Client: The target is an HTH hxlR-type domain-containing protein: MMKKQLPHCDVELTVTLISDRWKILILRDLLTGTKRFGELKKSVSGISQKVLTAHLRSMEDDGLVNRKIYAQIPPRVEYSLTETGWSLKPVLDAMAQWGETYRCKVQNPL

The starting nanobody is: EVQLVESGGGVVQPGGSLRLSCVASRIIVGLSLMAWYRQTPGNQRDWLATILSDGTTYYADSVKGRFTVSRDNAKNTVYLQMNSLRPEDTALYYCRDDDNEYWGQGTLVTVSS

The two are predicted to dock like this:
């Protein structure tokens, strides 16, 4: 881990890594494959360049995202999930399933 | 919408120098993958130089040692310093935000023998 101090609560630790809705949406999109910055900016609707840059750096520092520079002609920069980043998929799937159930109850109370 | 406005093109003698500027709006140059390209009539645009957000620079072999890409983040501007110009450098020069895939309108450089 890049940080030396971690919360002792495991749920709190997970929340500190993915607690921003932008990070969750970036993670969701990177679960579909390797992306360029512009692709992420388009798919994460409403995110600014500054905010996307900051979150990608934070996620890289936390060991969730790889930033790869291909020194080809012209140079290409790509973002992908690390093995640790991919291991969050079951967590995101569980969150999505719960959210679907909650939305149905709130929007169709009968 | 992103706008990239190139300037500084003109007519110069062989061996001369020019400095091109690209002023950006609605993007932050210092956080972008910014590049210079050029195009002659009937050809595809050729990549020349790239500056990464961390300041690392890359050059096409055809211009390495003669052209220098740089930026001024306070002015939100990217530069291309072109030295030892040759007639074959005559082209329309474009600035591009490679991350968001936006092109400028171009500035014409003519190197007359």
């Amino acid at each position: 881990m890049m940080k030396k101090q971690l919360p002792h609560c495991d749920v709190e630790l997970t929340v500190t890594l993915i607690s921003d809705r932008w990070k969750i949406l970036i993670l969701r999109d990177l679960l579909t494959g390797t992306k360029r910055f512009g692709e992420l900016k388009k798919s994460v609707s409403g995110i600014s360049q500054k905010v996307l840059t900051a979150h990608l750096r934070s996620m890289e520092d936390d060991g969730l995202v790889n930033r790869k520079i291909y020194a080809q002609i012209p140079p290409r920069v790509e973002y992908s999930l690390t093995e640790t980043g991919w291991s969050l998929k079951p967590v995101l799937d569980a969150m999505a399933q719960w959210g679907e159930t909650y939305r149905c109850k709130v929007q169709n109370p009968l | 919408e992103v706008q990239l406005v190139e300037s500084g093109g003109g007519v110069v003698q062989p061996g001369g120098s020019l400095r091109l500027s690209c002023v950006a709006s609605r993007i932050i140059v210092g956080l972008s993958l910014m590049a210079w390209y050029r195009q002659t009539p009937g050809n595809q645009r050729d990549w020349l130089a790239t500056i990464l957000s961390d300041g690392t620079t890359y050059y096409a072999d055809s211009v390495k040692g003669r052209f220098t890409v740089s930026r001024d983040n306070a002015k939100n501007t990217v530069y291309l310093q072109m030295n030892s110009l040759r007639p074959e450098d005559t082209a329309l020069y474009y600035c591009r935000d490679d991350d968001n895939e936006y092109w400028g309108q171009g500035t014409l450089v003519t190197v007359s023998s």

Consultant: All the structures and changes in binding here come from prediction, not measurement.

Client: The first candidate mutates nanobody Thr56 to Ile, numbering sequentially along each chain. This CDR2 threonine has no steady target contact. What happens?

Consultant: Computed binding holds about level. Isoleucine finds no lasting partner either, so the starting design remains the baseline.

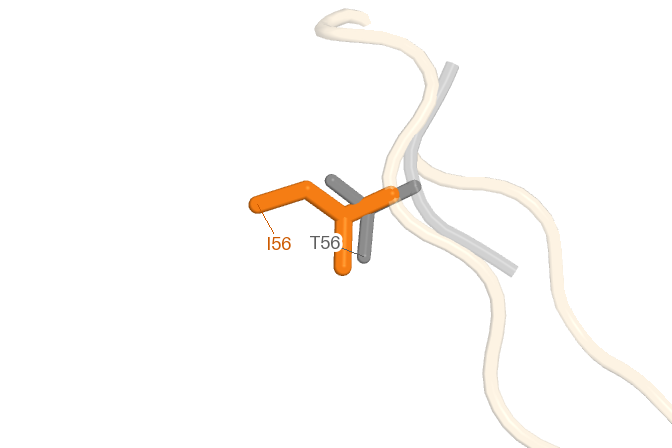
Thr56 to Ile, with the old side chain gray and the new orange; target residues, blue elsewhere, are too distant to draw. Throughout, dashed lines are the polar contacts of just the one model drawn; the description keeps to bonds found in a majority of the models.

Client: What about Tyr58 to Ile with Asn100 to Tyr? Tyr58 rests against target Pro75, while Asn100, in CDR3, grazes target Gly38 and Lys41.

Consultant: Predicted affinity decreases, although Ile58 still meets Pro75 and Tyr100 lies against target Phe37 and Lys41. Losing the ring at 58 may outweigh those contacts, but either mutation could be responsible.

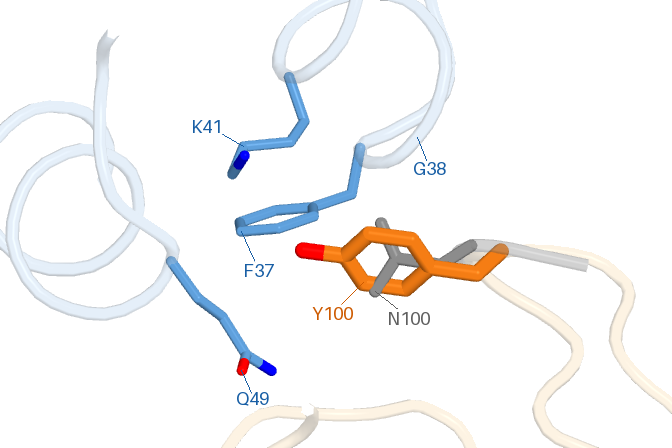
Asn100 to Tyr, with target Phe37, Gly38, Lys41 and Gln49.

Client: And Thr50 to Ile with Asp99 to Met? Thr50, in CDR2, touches target Pro75. Asp99, in CDR3, contacts target Phe37 and hydrogen-bonds to target Gly38, backbone to backbone.

Consultant: Computed binding goes down sharply, and no reliable pose emerges. The larger side chains may not fit.

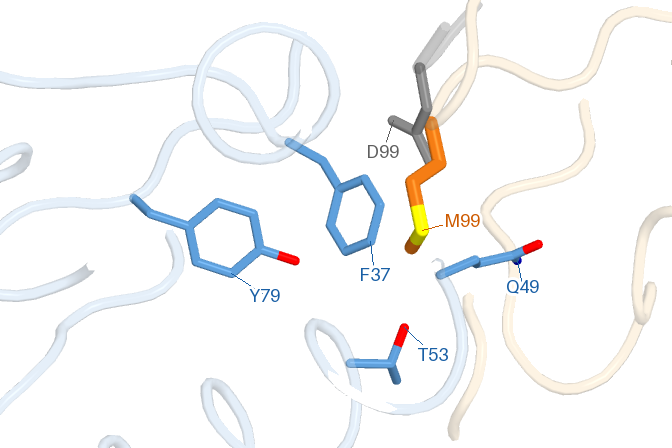
Asp99 to Met, with target Phe37, Gln49, Thr53 and Tyr79.

Client: How about Leu31 to Gly with Glu101 to Phe? Leu31, in CDR1, leans on target Lys50; Glu101, in CDR3, forms a salt bridge with target Arg36.

Consultant: Predicted affinity decreases, and the nanobody's placement is uncertain. Removing a packing side chain and a charge pair could each contribute.

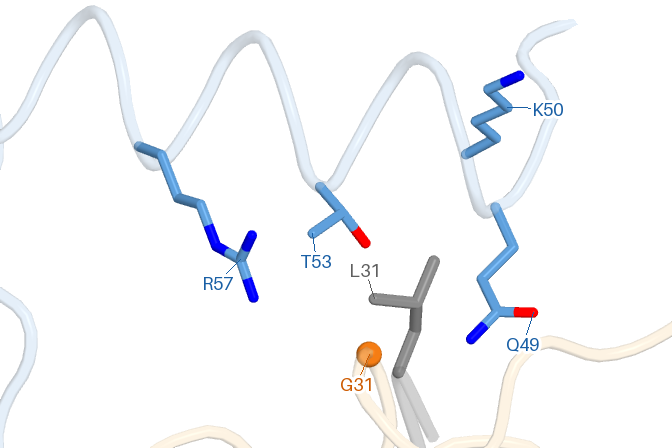
Leu31 to Gly, with target Gln49, Lys50, Thr53 and Arg57.

Client: Next is Ile28 to Leu with Tyr58 to Arg. Ile28, in CDR1, has a backbone hydrogen bond with target Gln49 and touches target Lys50; Tyr58 covers target Pro75.

Consultant: Computed binding goes down, with no dependable contacts to inspect. Charged arginine may be a poor partner for nonpolar proline, though its effect isn't isolated.

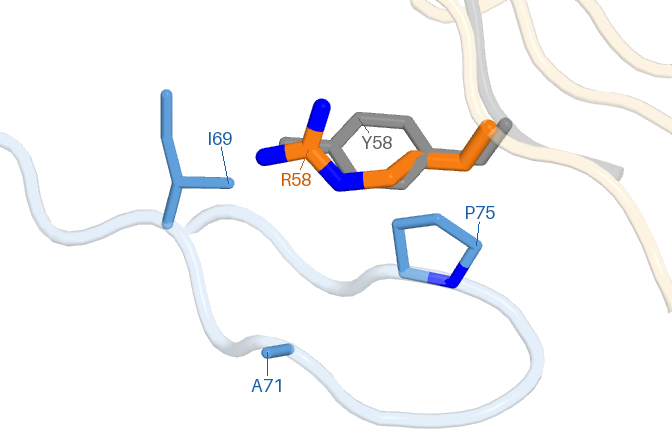
Tyr58 to Arg, with target Ile69, Ala71 and Pro75.

Client: What of Leu52 to Arg with Asp99 to Asn? Leu52, in CDR2, meets Ile69 on a target strand; Asp99 engages target Phe37 and Gly38.

Consultant: There is a large decrease in predicted affinity, and the pose is unresolved. Both mutations make the nanobody more positive, which may suit this arginine- and lysine-rich site poorly.

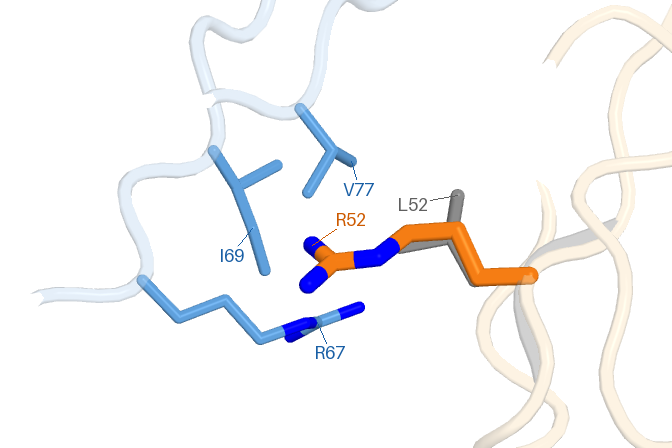
Leu52 to Arg, overlaid on the baseline pose, with target Arg67, Ile69 and Val77.

Client: And Tyr58 to Pro alone, replacing the ring against target Pro75?

Consultant: Computed binding goes down. Without a trustworthy pose, I can only infer that losing aromatic surface, or constraining the backbone, is costly.

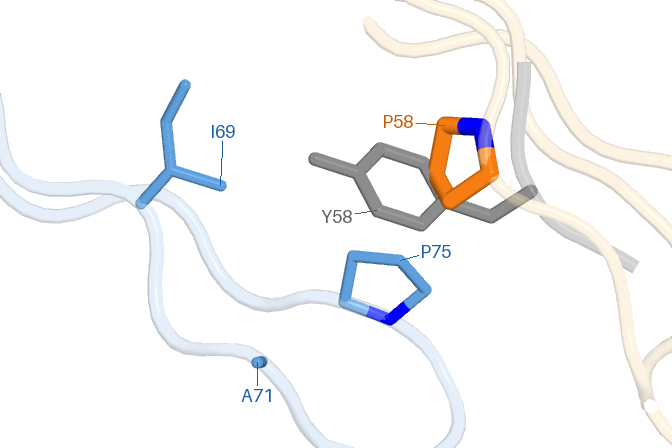
Tyr58 to Pro, with target Ile69, Ala71 and Pro75.

Client: Another candidate pairs Leu33 to Trp with Tyr58 to Met. Leu33, in CDR1, touches target Val77, and Tyr58 touches target Pro75.

Consultant: Predicted affinity decreases steeply, leaving no convincing arrangement. Tryptophan may be too bulky here, and position 58 also loses its ring.

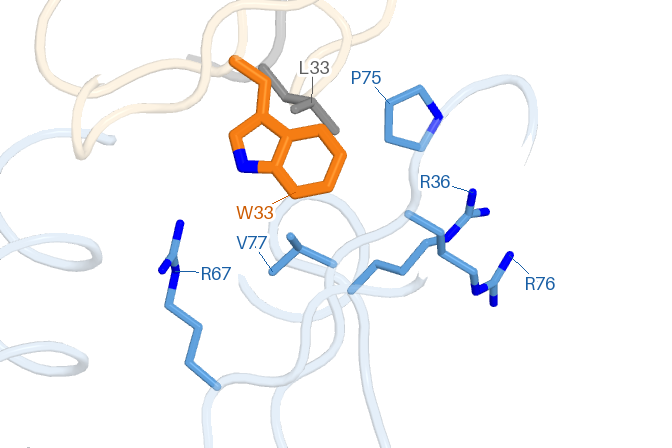
Leu33 to Trp, with target Arg36, Arg67, Pro75 and Val77.

Client: How does Ile27 to Pro with Asp99 to Tyr fare? Ile27, in CDR1, brushes target Gln49; Asp99 sits against target Phe37 and Gly38.

Consultant: Computed binding goes far down, and the new contacts can't be assigned. Proline could distort CDR1, or tyrosine could crowd the target helix.

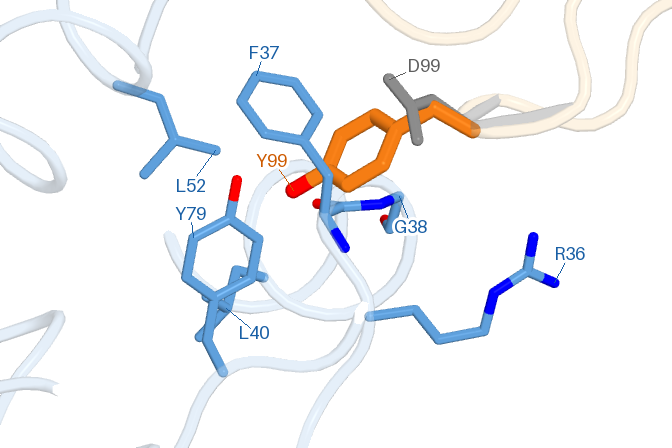
Asp99 to Tyr, overlaid on the baseline pose, with target residues including Arg36, Phe37 and Gly38.

Client: And Ile27 to Gly with Glu101 to Tyr? Ile27 skims target Gln49, while Glu101 pairs with target Arg36.

Consultant: Predicted affinity decreases greatly, with no settled pose. Tyrosine cannot form the salt bridge, and glycine may loosen CDR1; either could matter.

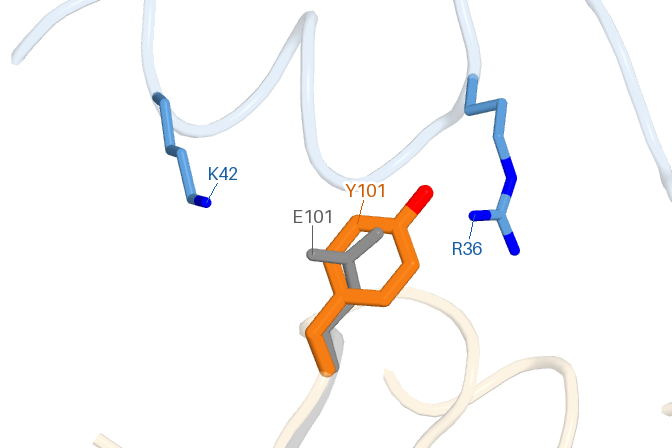
Glu101 to Tyr, overlaid on the baseline pose, with target Arg36 and Lys42.

Client: What about Thr50 to Ser with Asp98 to Leu? Thr50 contacts target Pro75, and Asp98, in CDR3, has a backbone hydrogen bond with target Arg36.

Consultant: Computed binding goes down. Ser50 keeps Pro75 and Leu98 reaches target Pro74, but the hydrogen bond disappears and nanobody Leu33 leaves target Val77. The new packing apparently fails to compensate.

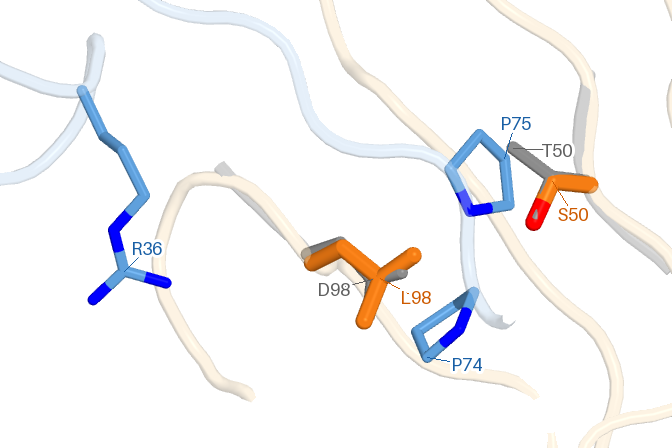
Asp98 to Leu and Thr50 to Ser, with target Arg36, Pro74 and Pro75.

Client: Next is Leu33 to Gln with Tyr58 to Phe. The old residues touch target Val77 and Pro75, respectively.

Consultant: Predicted affinity increases, making this the baseline. Gln33 hydrogen-bonds to the backbone of Pro75, while Phe58 contacts target Ile69, Ala71 and Pro75. Nanobody Leu52 picks up Val77 and nanobody Asp54 forms a salt bridge with target Arg67, though nanobody Asp99 loses its bond to target Gly38. An amide plausibly suits the exposed backbone, and a ring without a hydroxyl the nonpolar patch, but their contributions can't be separated.

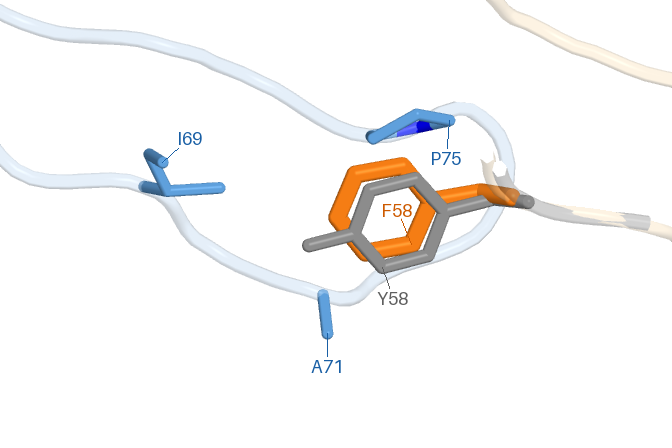
Tyr58 to Phe, with target Ile69, Ala71 and Pro75.

Client: What does Thr56 to Ile do on this baseline? Thr56 still lacks a steady partner.

Consultant: This time computed binding goes up, and the mutation is kept. Ile56 just grazes target Ile69, perhaps extending the nonpolar patch beside nanobody Phe58, though so light a contact hardly explains the gain.

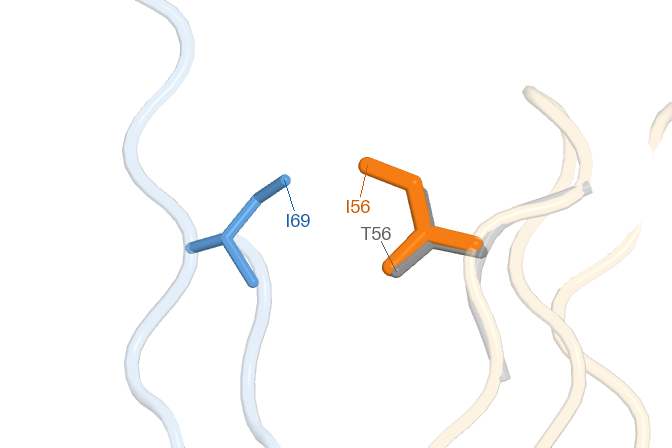
Thr56 to Ile, with target Ile69.

Client: And Leu31 to Ile? Leu31 now lies against target Gln49 and Lys50, with a backbone hydrogen bond to Gln49.

Consultant: Predicted affinity decreases. Ile31 keeps both neighbors and adds target Thr53, but loses the hydrogen bond. Branching nearer the backbone may fit this target helix less well.

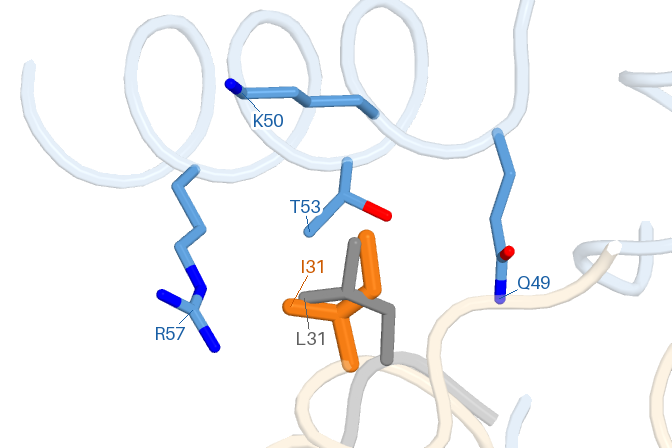
Leu31 to Ile, with target Gln49, Lys50, Thr53 and Arg57.

Client: How about Ile28 to Ser with Glu101 to Leu? Ile28 has its backbone bond with target Gln49, and Glu101 its salt bridge with target Arg36.

Consultant: Computed binding goes down sharply. Ser28 preserves the bond, whereas Leu101 has no lasting contact. The missing salt bridge is the likelier cause, though serine may contribute.

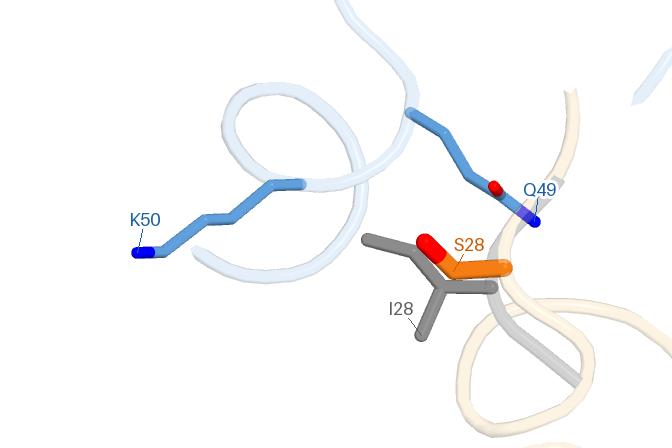
Ile28 to Ser, with target Gln49 and Lys50.

Client: What of Thr50 to Ala with Asn100 to Leu? Thr50 touches target Pro75; Asn100 has no stable contact in this baseline.

Consultant: Predicted affinity increases, and both mutations carry forward. Ala50 retains Pro75, and Leu100 settles against target Lys41 and Gln49, probably using their side-chain carbons. In the nanobody's CDR1, Gln33 adds packing with Pro75, while Leu31 gains target Thr53 but loses its bond to Gln49.

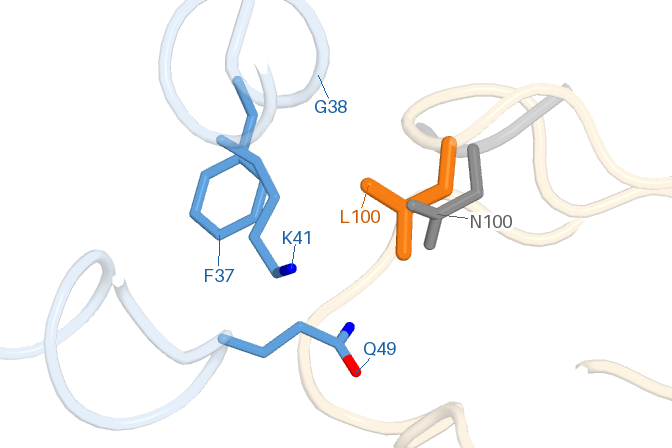
Asn100 to Leu, with target Phe37, Gly38, Lys41 and Gln49.

Client: And the reversal, Ala50 to Thr, where alanine meets target Pro75?

Consultant: Computed binding is essentially unchanged, so Ala50 stays. Threonine also touches Pro75, although nanobody Gln33 stops packing there. This points to Leu100 as the source of the preceding gain.

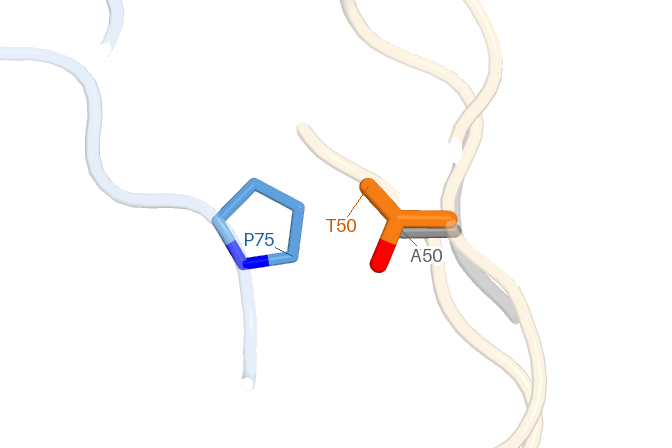
Ala50 to Thr, with target Pro75.

Client: What about Leu31 to Thr with Gln33 to Leu? Leu31 contacts target Gln49, Lys50 and Thr53; Gln33 touches target Pro75 and bonds to its backbone.

Consultant: The decrease in predicted affinity is large. Thr31 hydrogen-bonds to Gln49 and keeps Thr53 but loses Lys50; Leu33 only brushes target Pro75 and Val77. Reduced packing and the loss of Gln33's hydrogen bond may both count.

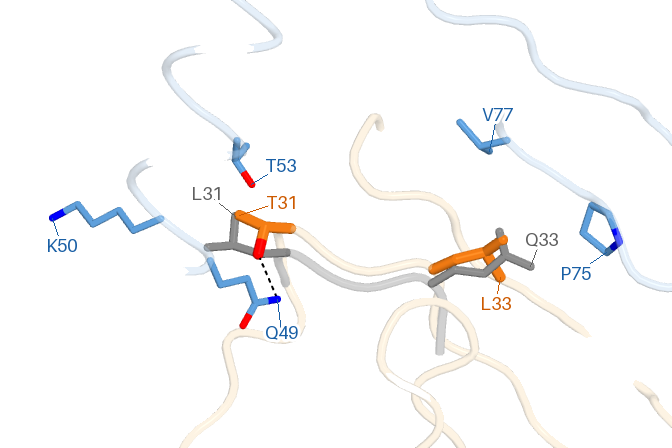
Leu31 to Thr and Gln33 to Leu, with target Gln49, Lys50, Thr53, Pro75 and Val77.

Client: Which design comes out best?

Consultant: The one carrying Leu33 to Gln, Thr50 to Ala, Thr56 to Ile, Tyr58 to Phe and Asn100 to Leu. Its computed binding is far above the start's, with a confidently modelled interface. Its sequence is: EVQLVESGGGVVQPGGSLRLSCVASRIIVGLSQMAWYRQTPGNQRDWLAAILSDGITFYADSVKGRFTVSRDNAKNTVYLQMNSLRPEDTALYYCRDDDLEYWGQGTLVTVSS

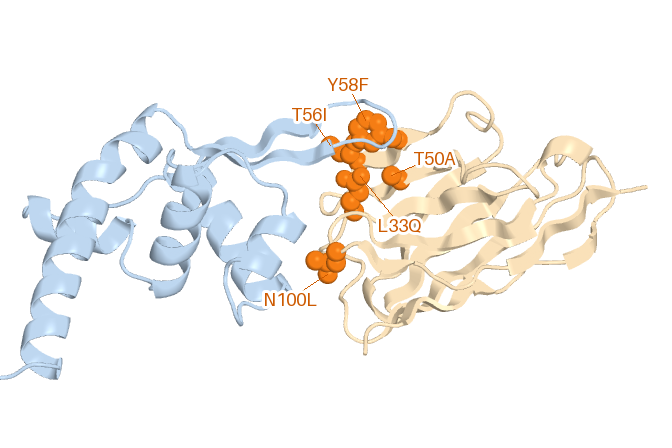
The final complex, with the target pale blue, the nanobody pale orange and mutated side chains as orange spheres.

Client: So what does this target want from a binder?

Consultant: The predictions favor nonpolar cover for the target's Ile69 to Val77 stretch, supplied by nanobody Leu52, Phe58 and framework Trp47, with Gln33 bonding to the target backbone. Ile56 helps once Gln33 and Phe58 are present, and position 50 accepts alanine or threonine.

Against the target helices, they favor leucines at nanobody 31 and 100, while nanobody Ile28 and Ser32 hydrogen-bond to target Gln49. Acidic nanobody Asp54 and Glu101 pair with target Arg67 and Arg36, respectively.

They disfavor isoleucine at 31 and proline at 58. Every candidate that removes the aromatic ring at 58 or replaces nanobody Asp98, Asp99 or Glu101 loses predicted affinity, so those look worth keeping, although most of that evidence comes from paired mutations.